# Mutating a minibinder against an arthropod sulfhydryl oxidase

The target is an arthropod sulfhydryl oxidase.

Target sequence: MPGHSASDEDKPCRACSDFKTWAKKQNKVTFTSPNKQPSPRPKDCPLDKDEIGTATWGFLHSMASYYPKTPTNKQSEDMAKFFHIFAQFYPCEPCALDFQADLKKHPPRTESQDALAKWLCERHNTVNVKLGKPVFDCSKVHERWRDGWLDGSCD

Starting binder sequence: MPYEDVLSEEDYRAILAALEAGGAALEEARERVRAAERRLLARGGEPSEREERALRLLRRFFRAVDSPWAQTDHLIFLVERIYRVLNQ

Predicted starting complex, target first:
Amino acid sequence: MPGHSASDEDKPCRACSDFKTWAKKQNKVTFTSPNKQPSPRPKDCPLDKDEIGTATWGFLHSMASYYPKTPTNKQSEDMAKFFHIFAQFYPCEPCALDFQADLKKHPPRTESQDALAKWLCERHNTVNVKLGKPVFDCSKVHERWRDGWLDGSCD
Amino acid sequence: MPYEDVLSEEDYRAILAALEAGGAALEEARERVRAAERRLLARGGEPSEREERALRLLRRFFRAVDSPWAQTDHLIFLVERIYRVLNQ
């Protein structure tokens, strides 16, 4: 994180305090007053579950889009090991167990960049379907995660 | 062509050929793209929206070409997009 080398404040206060002591803000559901979205949390707080998921997909898809086109056997083996190890330590136990089970059914396709990027897109779509989200067109992974959309909107 | 003096069609095609060739030719491609960047910056003044888009794409190109896992098709995509932004 720091992501904000030397936040505006001196380091000891927020960087030195355990981010767990900042307990996640409850989503407030107002029962007696109009809905008012709470102000966003400061950007130097612990990530919540949704933020971790978004960051994780962003990292994994980026990694897949830059994986060697023709990896060596060692690179292929290490990438597969990475996903199995990653699934053990993901900081959401039910999520981690679901991913471990999914990896058993659908082992990582690490023989090429295209195979890995497509495999990851398909795993992501399994989660999308479970959450009622639209299925992403896996032919567009490089537009989404490496090149940018062909219409130039990411320029 | 509004920016032919920055990135001519001749330079553009030479860059693409160098990227396709790969290997040692990659350095030629990098040098030609760097020269185009210098010419763009030398125009001075506040950059136009078109110039800002080209500069962002140039920064992406240099990050990509300097990666130990440089991707030829990605580099070609970026150079093609830069040329289009500048000259179309």
């Amino acid at each position: 994180m720091p992501g904000h080398s030397a936040s505006d404040e001196d380091k000891p206060c927020r960087a030195c305090s355990d981010f767990k002591t900042w307990a996640k803000k409850q989503n407030k559901v107002t029962f007696t007053s109009p809905n008012k979205q709470p102000s966003p949390r400061p950007k130097d707080c612990p990530l919540d579950k949704d933020e971790i998921g978004t960051a994780t997909w962003g990292f994994l898809h980026s990694m897949a889009s830059y994986y060697p086109k023709t990896p060596t056997n060692k690179q292929s083996e290490d990438m597969a090991k990475f996903f199995h190890i990653f699934a053990q330590f993901y900081p959401c136990e039910p999520c981690a167990l679901d991913f471990q089970a999914d990896l058993k059914k659908h082992p990582p396709r690490t023989e090429s960049q295209d195979a890995l990027a497509k495999w990851l897109c398909e795993r992501h779509n399994t989660v999308n379907v479970k959450l009622g989200k639209p299925v992403f067109d896996c032919s567009k992974v490089h537009e989404r995660w490496r090149d940018g959309w062909l219409d130039g909107s990411c320029d | 062509m509004p920016y032919e003096d920055v990135l001519s069609e001749e330079d553009y095609r030479a860059i693409l050929a160098a990227l396709e060739a790969g290997g040692a030719a990659l350095e030629e491609a990098r040098e030609r793209v760097r020269a185009a960047e210098r010419r763009l910056l030398a125009r001075g003044g506040e950059p136009s929206e078109r110039e800002e888009r080209a500069l962002r794409l140039l920064r992406r190109f240099f990050r990509a070409v300097d990666s130990p896992w440089a991707q030829t098709d990605h580099l070609i995509f970026l150079v093609e997009r830069i040329y289009r932004v500048l000259n179309q």

All structures and outcomes here come from computational prediction, and none was measured in a laboratory.

## 1. E27R/S67A/Q71N

The binder's loop residue Gln71 lay against target Lys69 and hydrogen-bonded to target Gln113, while Glu27 (helix 2) and Ser67 (loop) had no lasting contacts. The variant ranked lower than the starting design, which remained the baseline. It could not be placed reliably on the target, leaving the cause unclear.

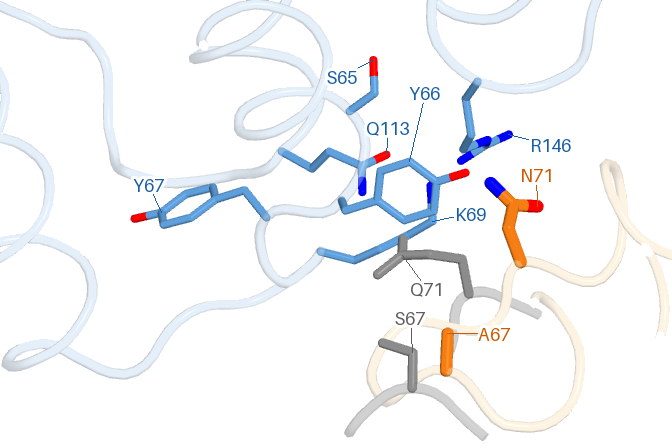
Q71N and S67A overlaid on the earlier pose near target Tyr66, Lys69 and Gln113, with old side chains gray, new ones orange and target residues blue. Throughout, dashed lines are the polar contacts of just the one model drawn; the discussion ignores those that don't recur across predictions.

## 2. E4G/R34E/Q71N

The same shortening of Gln71 came with mutations at binder Glu4 (loop) and Arg34 (helix 2), neither in steady contact with the target. This combination was predicted to boost binding and became the baseline.

Asn71 only grazed target Lys69, Gln113 and Arg146, and the other new residues formed no lasting contacts. Binder Arg60, Asp73 and His74 lost polar bonds to Arg146, and Asp73 neared the like-charged target Asp114. These contacts do not explain the gain, and Q71N evidently depended on its accompanying mutations.

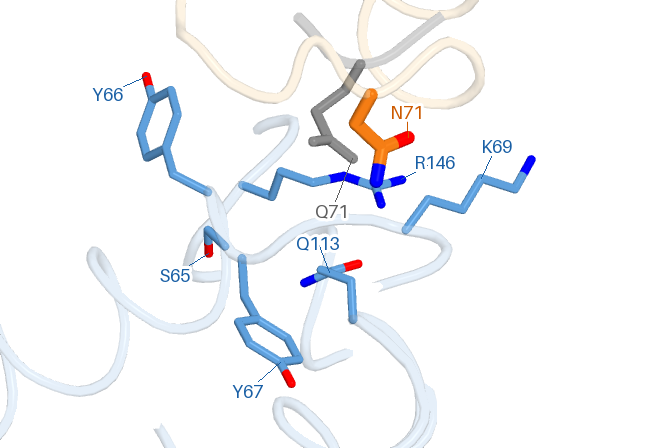
Q71N beside target Lys69, Gln113 and Arg146.

## 3. N71Q/F77L

The lightly engaged Asn71 reverted to glutamine, and binder Phe77, which rested on target Asp147 from helix 4, became leucine. The variant scored far below the baseline, with no dependable bound structure. Leucine is hydrophobic but lacks a ring's flat face, which may have mattered, although the reversion could also have contributed.

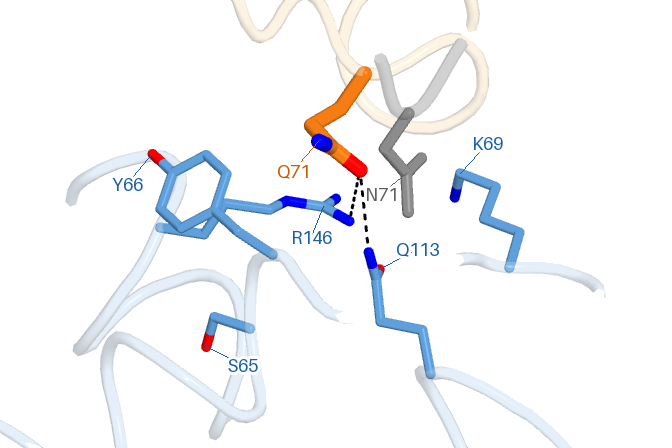
N71Q near target Lys69, Gln113 and Arg146.

## 4. L57N/T72Y

Binder Leu57 (helix 3) leaned on the target's terminal Asp155, and Thr72 (helix 4) brushed target Lys69. Their replacement was expected to give a weaker binder, and the binding arrangement became uncertain. Asparagine offers less nonpolar surface and suits helices poorly, while tyrosine might have crowded position 72.

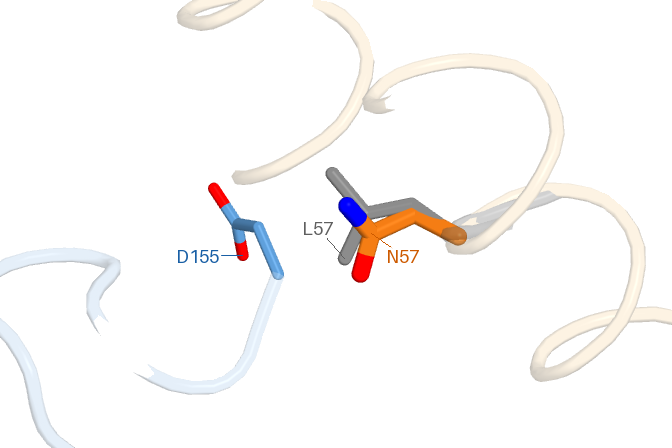
L57N beside target Asp155.

## 5. N71S/F77R

Binder Asn71, at the fringe of target Lys69, shrank to serine, and Phe77, against target Asp147, became arginine. Predicted binding fell sharply, and no convincing complex emerged. Arginine could in principle pair with Asp147, but the result suggests that charge may be no substitute for the ring's packing.

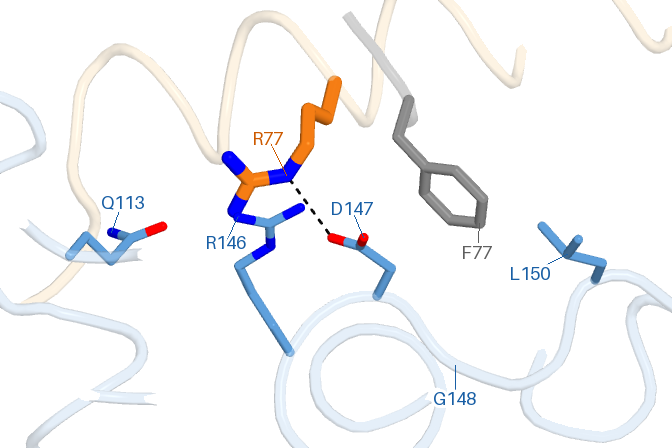
F77R near target Arg146, Asp147 and Leu150.

## 6. R56V/L57S/F77V

In helix 3, binder Arg56 hydrogen-bonded to the backbone of target Asp155 and Leu57 nestled against that residue, while Phe77 covered target Asp147. With all three shortened, the variant ranked far lower and its placement was unresolved. Valine cannot donate arginine's side-chain hydrogen bond, and losing contacts at both aspartates was probably too costly.

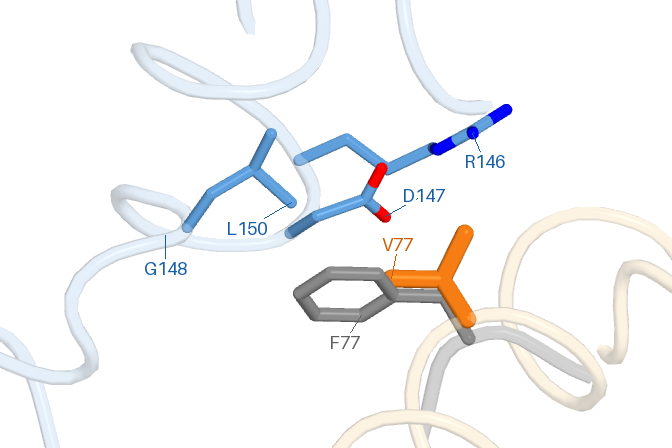
F77V near target Asp147 and Leu150.

## 7. R56N/R81T

Both binder arginines engaged target Asp155: Arg56 through its backbone, and Arg81 (helix 4) through packing and a salt bridge. Arg81 also hydrogen-bonded to the backbone of target Leu150. The variant was expected to be a much weaker binder and lacked a trustworthy pose. Short, neutral side chains presumably supplied neither the reach nor the charge suited to this acidic tail.

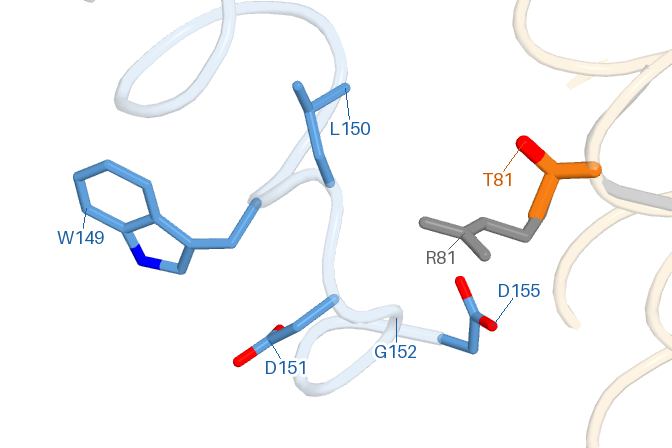
R81T overlaid on the earlier pose near target Leu150 and Asp155.

## 8. L57F/T72S/R81K

Binder Leu57 and Arg81 both met target Asp155, and Thr72 skimmed target Lys69. Although chemically conservative, these mutations scored far below the baseline, leaving the complex ill-defined. Lysine keeps the charge but lacks arginine's branched set of hydrogen-bond donors, and phenylalanine may have been too bulky at 57.

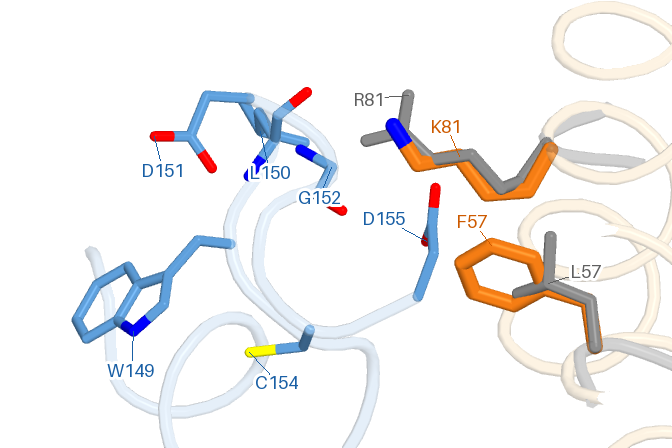
R81K and L57F overlaid on the earlier pose near target Leu150 and Asp155.

## 9. F77K/V85Y

On binder helix 4, Phe77 sat against target Asp147, and Val85 just reached target Asp155. The pair of mutations was predicted to diminish binding greatly. No credible pose was found, but lysine, like arginine, may have replaced the ring poorly, or tyrosine may have obstructed the target's tail.

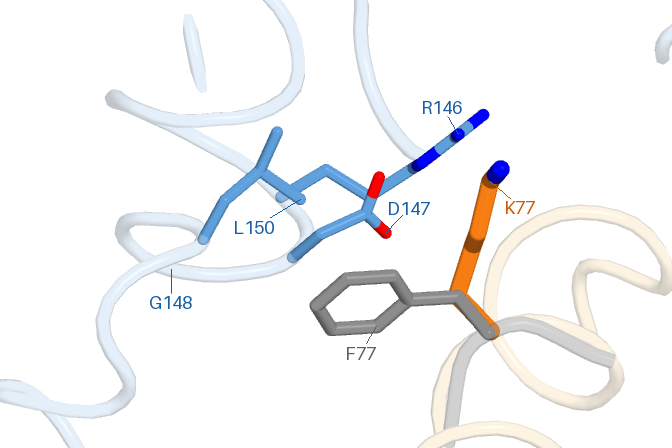
F77K near target Asp147 and Leu150.

## 10. R56K/R60Q/R81L

Binder Arg56, Arg60 (helix 3) and Arg81 hydrogen-bonded to the target backbone at Asp155, Asp147 and Leu150, respectively, and Arg81 also formed its salt bridge. The variant ranked much lower, with its position on the target in doubt. It had given up two positive charges facing an acidic surface, a plausible cause.

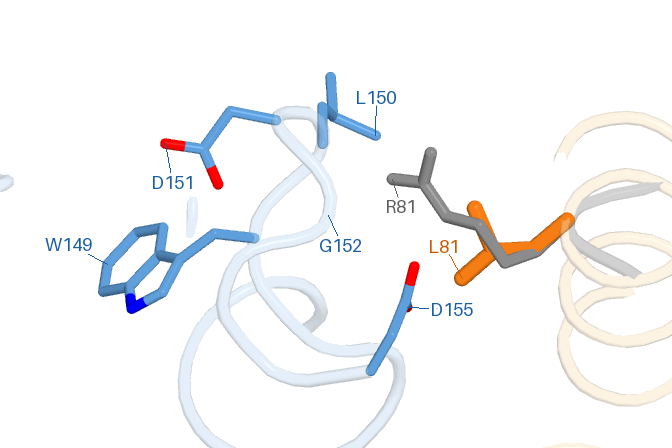
R81L overlaid on the earlier pose near target Leu150 and Asp155.

## 11. R63K/H74R

Binder Arg63 (helix 3) was in marginal contact with target Tyr66. His74 (helix 4) fitted against target Arg146 and Asp147, hydrogen-bonding to the latter. The mutations produced a far lower-ranking variant that could not be positioned with confidence. A long cation beside Arg146 might have been repelled where a compact ring had fitted.

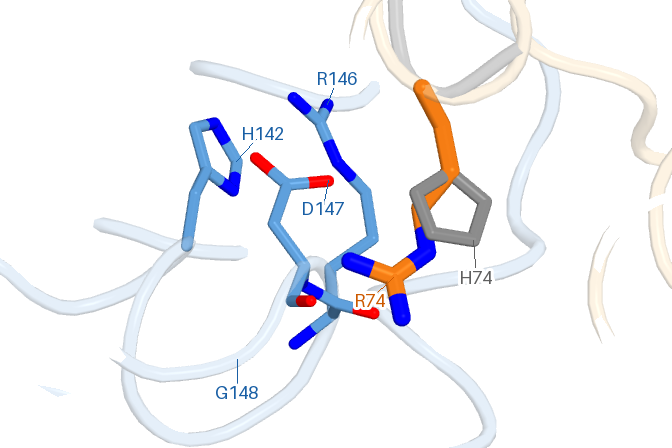
H74R overlaid on the earlier pose near target Arg146 and Asp147.

## 12. L57Y/F77N/R81N

Binder Leu57 and Arg81 flanked target Asp155, while Phe77 lay over target Asp147. Replacing them was predicted to diminish binding severely, and no reliable complex resulted. The two asparagines removed a ring and a positive charge, likely undermining helix 4's contacts, and tyrosine added bulk at 57.

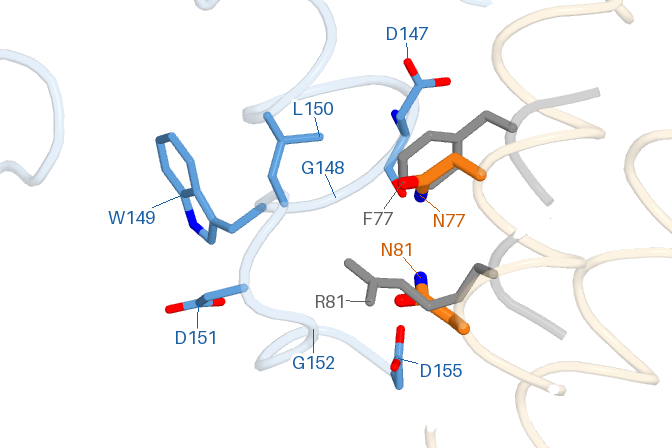
R81N and F77N overlaid on the earlier pose near target Asp147, Leu150 and Asp155.

## 13. S67A/T72S

In the baseline, binder Ser67 rested against target Tyr66, and Thr72 lightly touched target Lys69. Trimming both gave a variant expected to be a stronger binder, and it became the new baseline.

Ala67 and Ser72 kept those contacts, while binder Phe77 gained packing against target Leu150. Smaller side chains may have let helix 4 settle more favorably. Both mutations had appeared in lower-ranking variants, so a poor combination need not condemn each member.

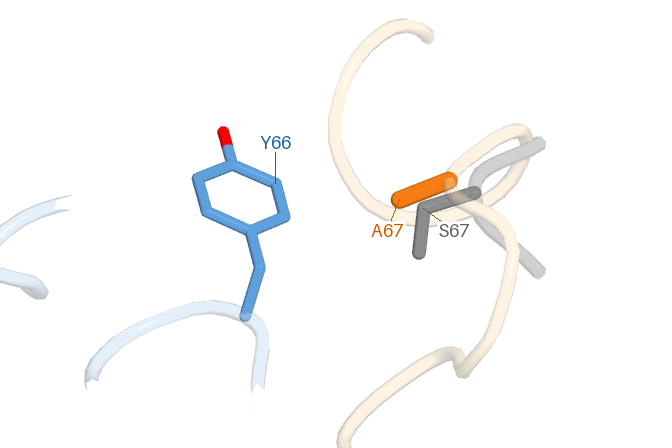
S67A beside target Tyr66.

## 14. A70P/V85N

Binder Ala70, in the loop before helix 4, had no persistent target contact, and Val85 only skirted target Asp155. The variant scored far above the baseline and replaced it.

Asn85 hydrogen-bonded to Asp155, which valine's side chain cannot do. Pro70 stayed clear of the target but may have stiffened the loop. Binder Asn71 now lay against target Lys69, and His74 bonded to the backbone of target Arg146. In exchange, binder Arg53 lost its salt bridge to Asp155, Arg56 its packing there, and Trp69 its contact with target Gln75. Neither mutation was tested alone, so the credit cannot be divided.

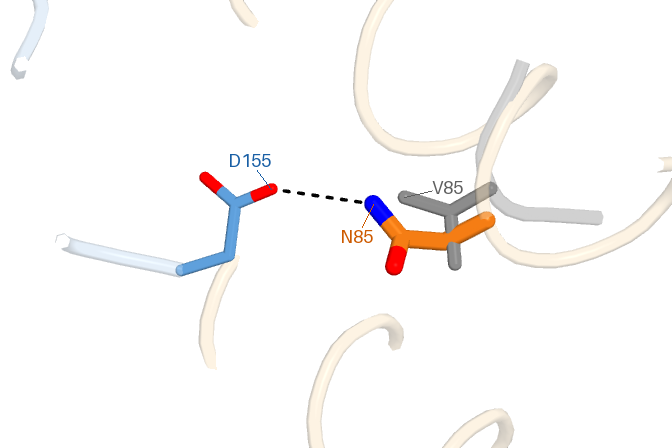
V85N beside target Asp155.

## 15. N71R/H74F/N85E

Binder Asn71 touched target Lys69, His74 sat against target Arg146 and Asp147 with a bond to the former's backbone, and Asn85 bonded to target Asp155. The triple mutant was expected to bind far more weakly, and its pose was uncertain. Arg71 and Glu85 would each face a like charge, and phenylalanine's ring has no polar group to replace histidine's.

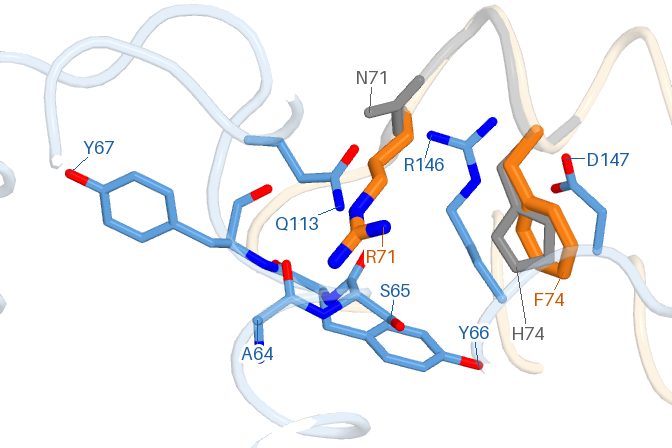
N71R and H74F overlaid on the earlier pose near target Gln113, Arg146 and Asp147.

## 16. A64D/D73E

Binder Ala64 (helix 3) grazed target Tyr66, while Asp73 (helix 4) formed a salt bridge with target Lys69 near target Asp114. The variant ranked about level with the baseline, which was kept.

Asp64 packed against Tyr66, and both it and binder Arg63 hydrogen-bonded to that residue. The longer Glu73 bridged to both Lys69 and target Arg146 but stayed near Asp114. Binder His74 traded packing against target Asp147 for a hydrogen bond, and Asn71 lost its packing against Lys69. Those losses, and the cost of stripping water from charged groups, may have offset the new bonds.

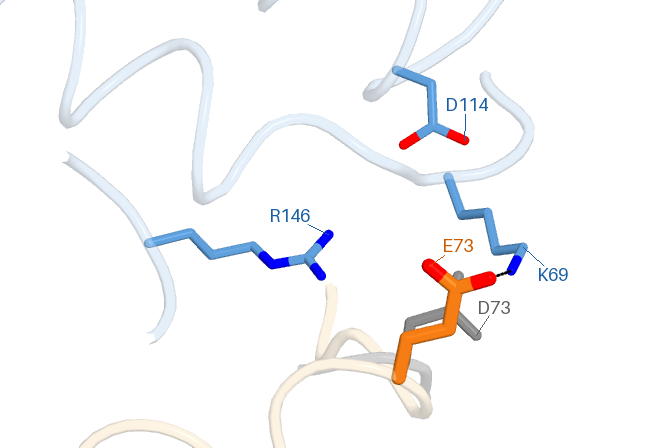
D73E among target Lys69, Asp114 and Arg146.

## 17. W69Y/H74Y/F77V

The binder's loop residue Trp69 rested on target Pro68, His74 engaged target Arg146 and Asp147, and Phe77 spanned target Asp147 and Leu150. This variant scored below the baseline and was set aside.

The two tyrosines preserved their predecessors' contacts, but Val77 reached only Asp147. Binder Asn85 lost its bond to target Asp155, and Asn71 its packing against target Lys69. New contacts from binder Arg60 to Asp155, Asp73 to Lys69 and Arg81 to the Asp147 backbone apparently did not compensate. Reduced nonpolar coverage of Leu150 is one plausible cause.

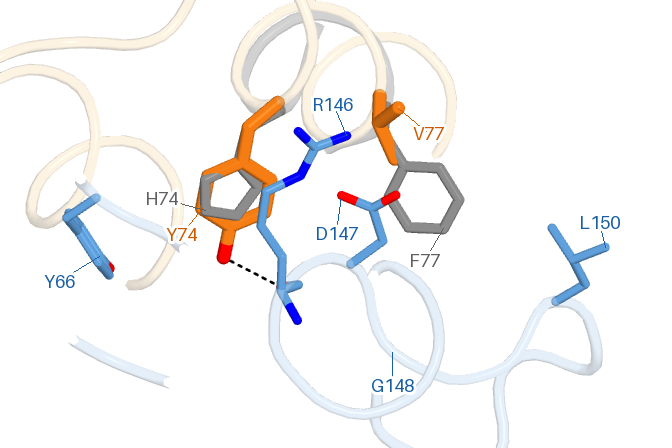
H74Y and F77V near target Arg146, Asp147 and Leu150.

## The resulting design

Variant 14 was the best overall, carrying E4G/R34E/S67A/A70P/Q71N/T72S/V85N. It ranked far above the starting design, with a confidently predicted interface.

Final binder sequence: MPYGDVLSEEDYRAILAALEAGGAALEEARERVEAAERRLLARGGEPSEREERALRLLRRFFRAVDAPWPNSDHLIFLVERIYRNLNQ

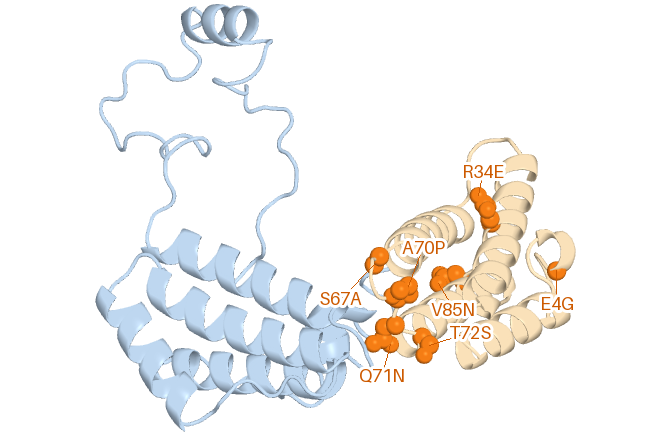
The final complex, with the target pale blue, the binder pale orange and side chains that differ from the start as orange spheres.

## What this target wants from a binder

The predictions favor surrounding the target's terminal Asp155 with long cations and hydrogen-bond donors. Binder Arg81 supplied a salt bridge, Arg56 a backbone hydrogen bond and Asn85 another hydrogen bond, while Arg53 and Leu57 provided packing. Binder Arg60 held the backbone of target Asp147.

Along target Arg146, Asp147 and Leu150, they favor rings: a polar one such as histidine at binder position 74, and phenylalanine at 77. Near target Tyr66, Pro68 and Lys69, the preferred binder had small residues at 67, 71 and 72, tryptophan at 69, proline at 70 and an acid at 73. Ser72 hydrogen-bonded to Lys69 in the final model.

Since mutations always came in groups, these preferences are inferences. The predictions argue against shrinking or charging position 77, replacing Leu57 or the arginines at 56, 60 and 81, and placing like charges opposite target Lys69, Arg146 or Asp155. Extra polar contacts alone did not guarantee a higher rank.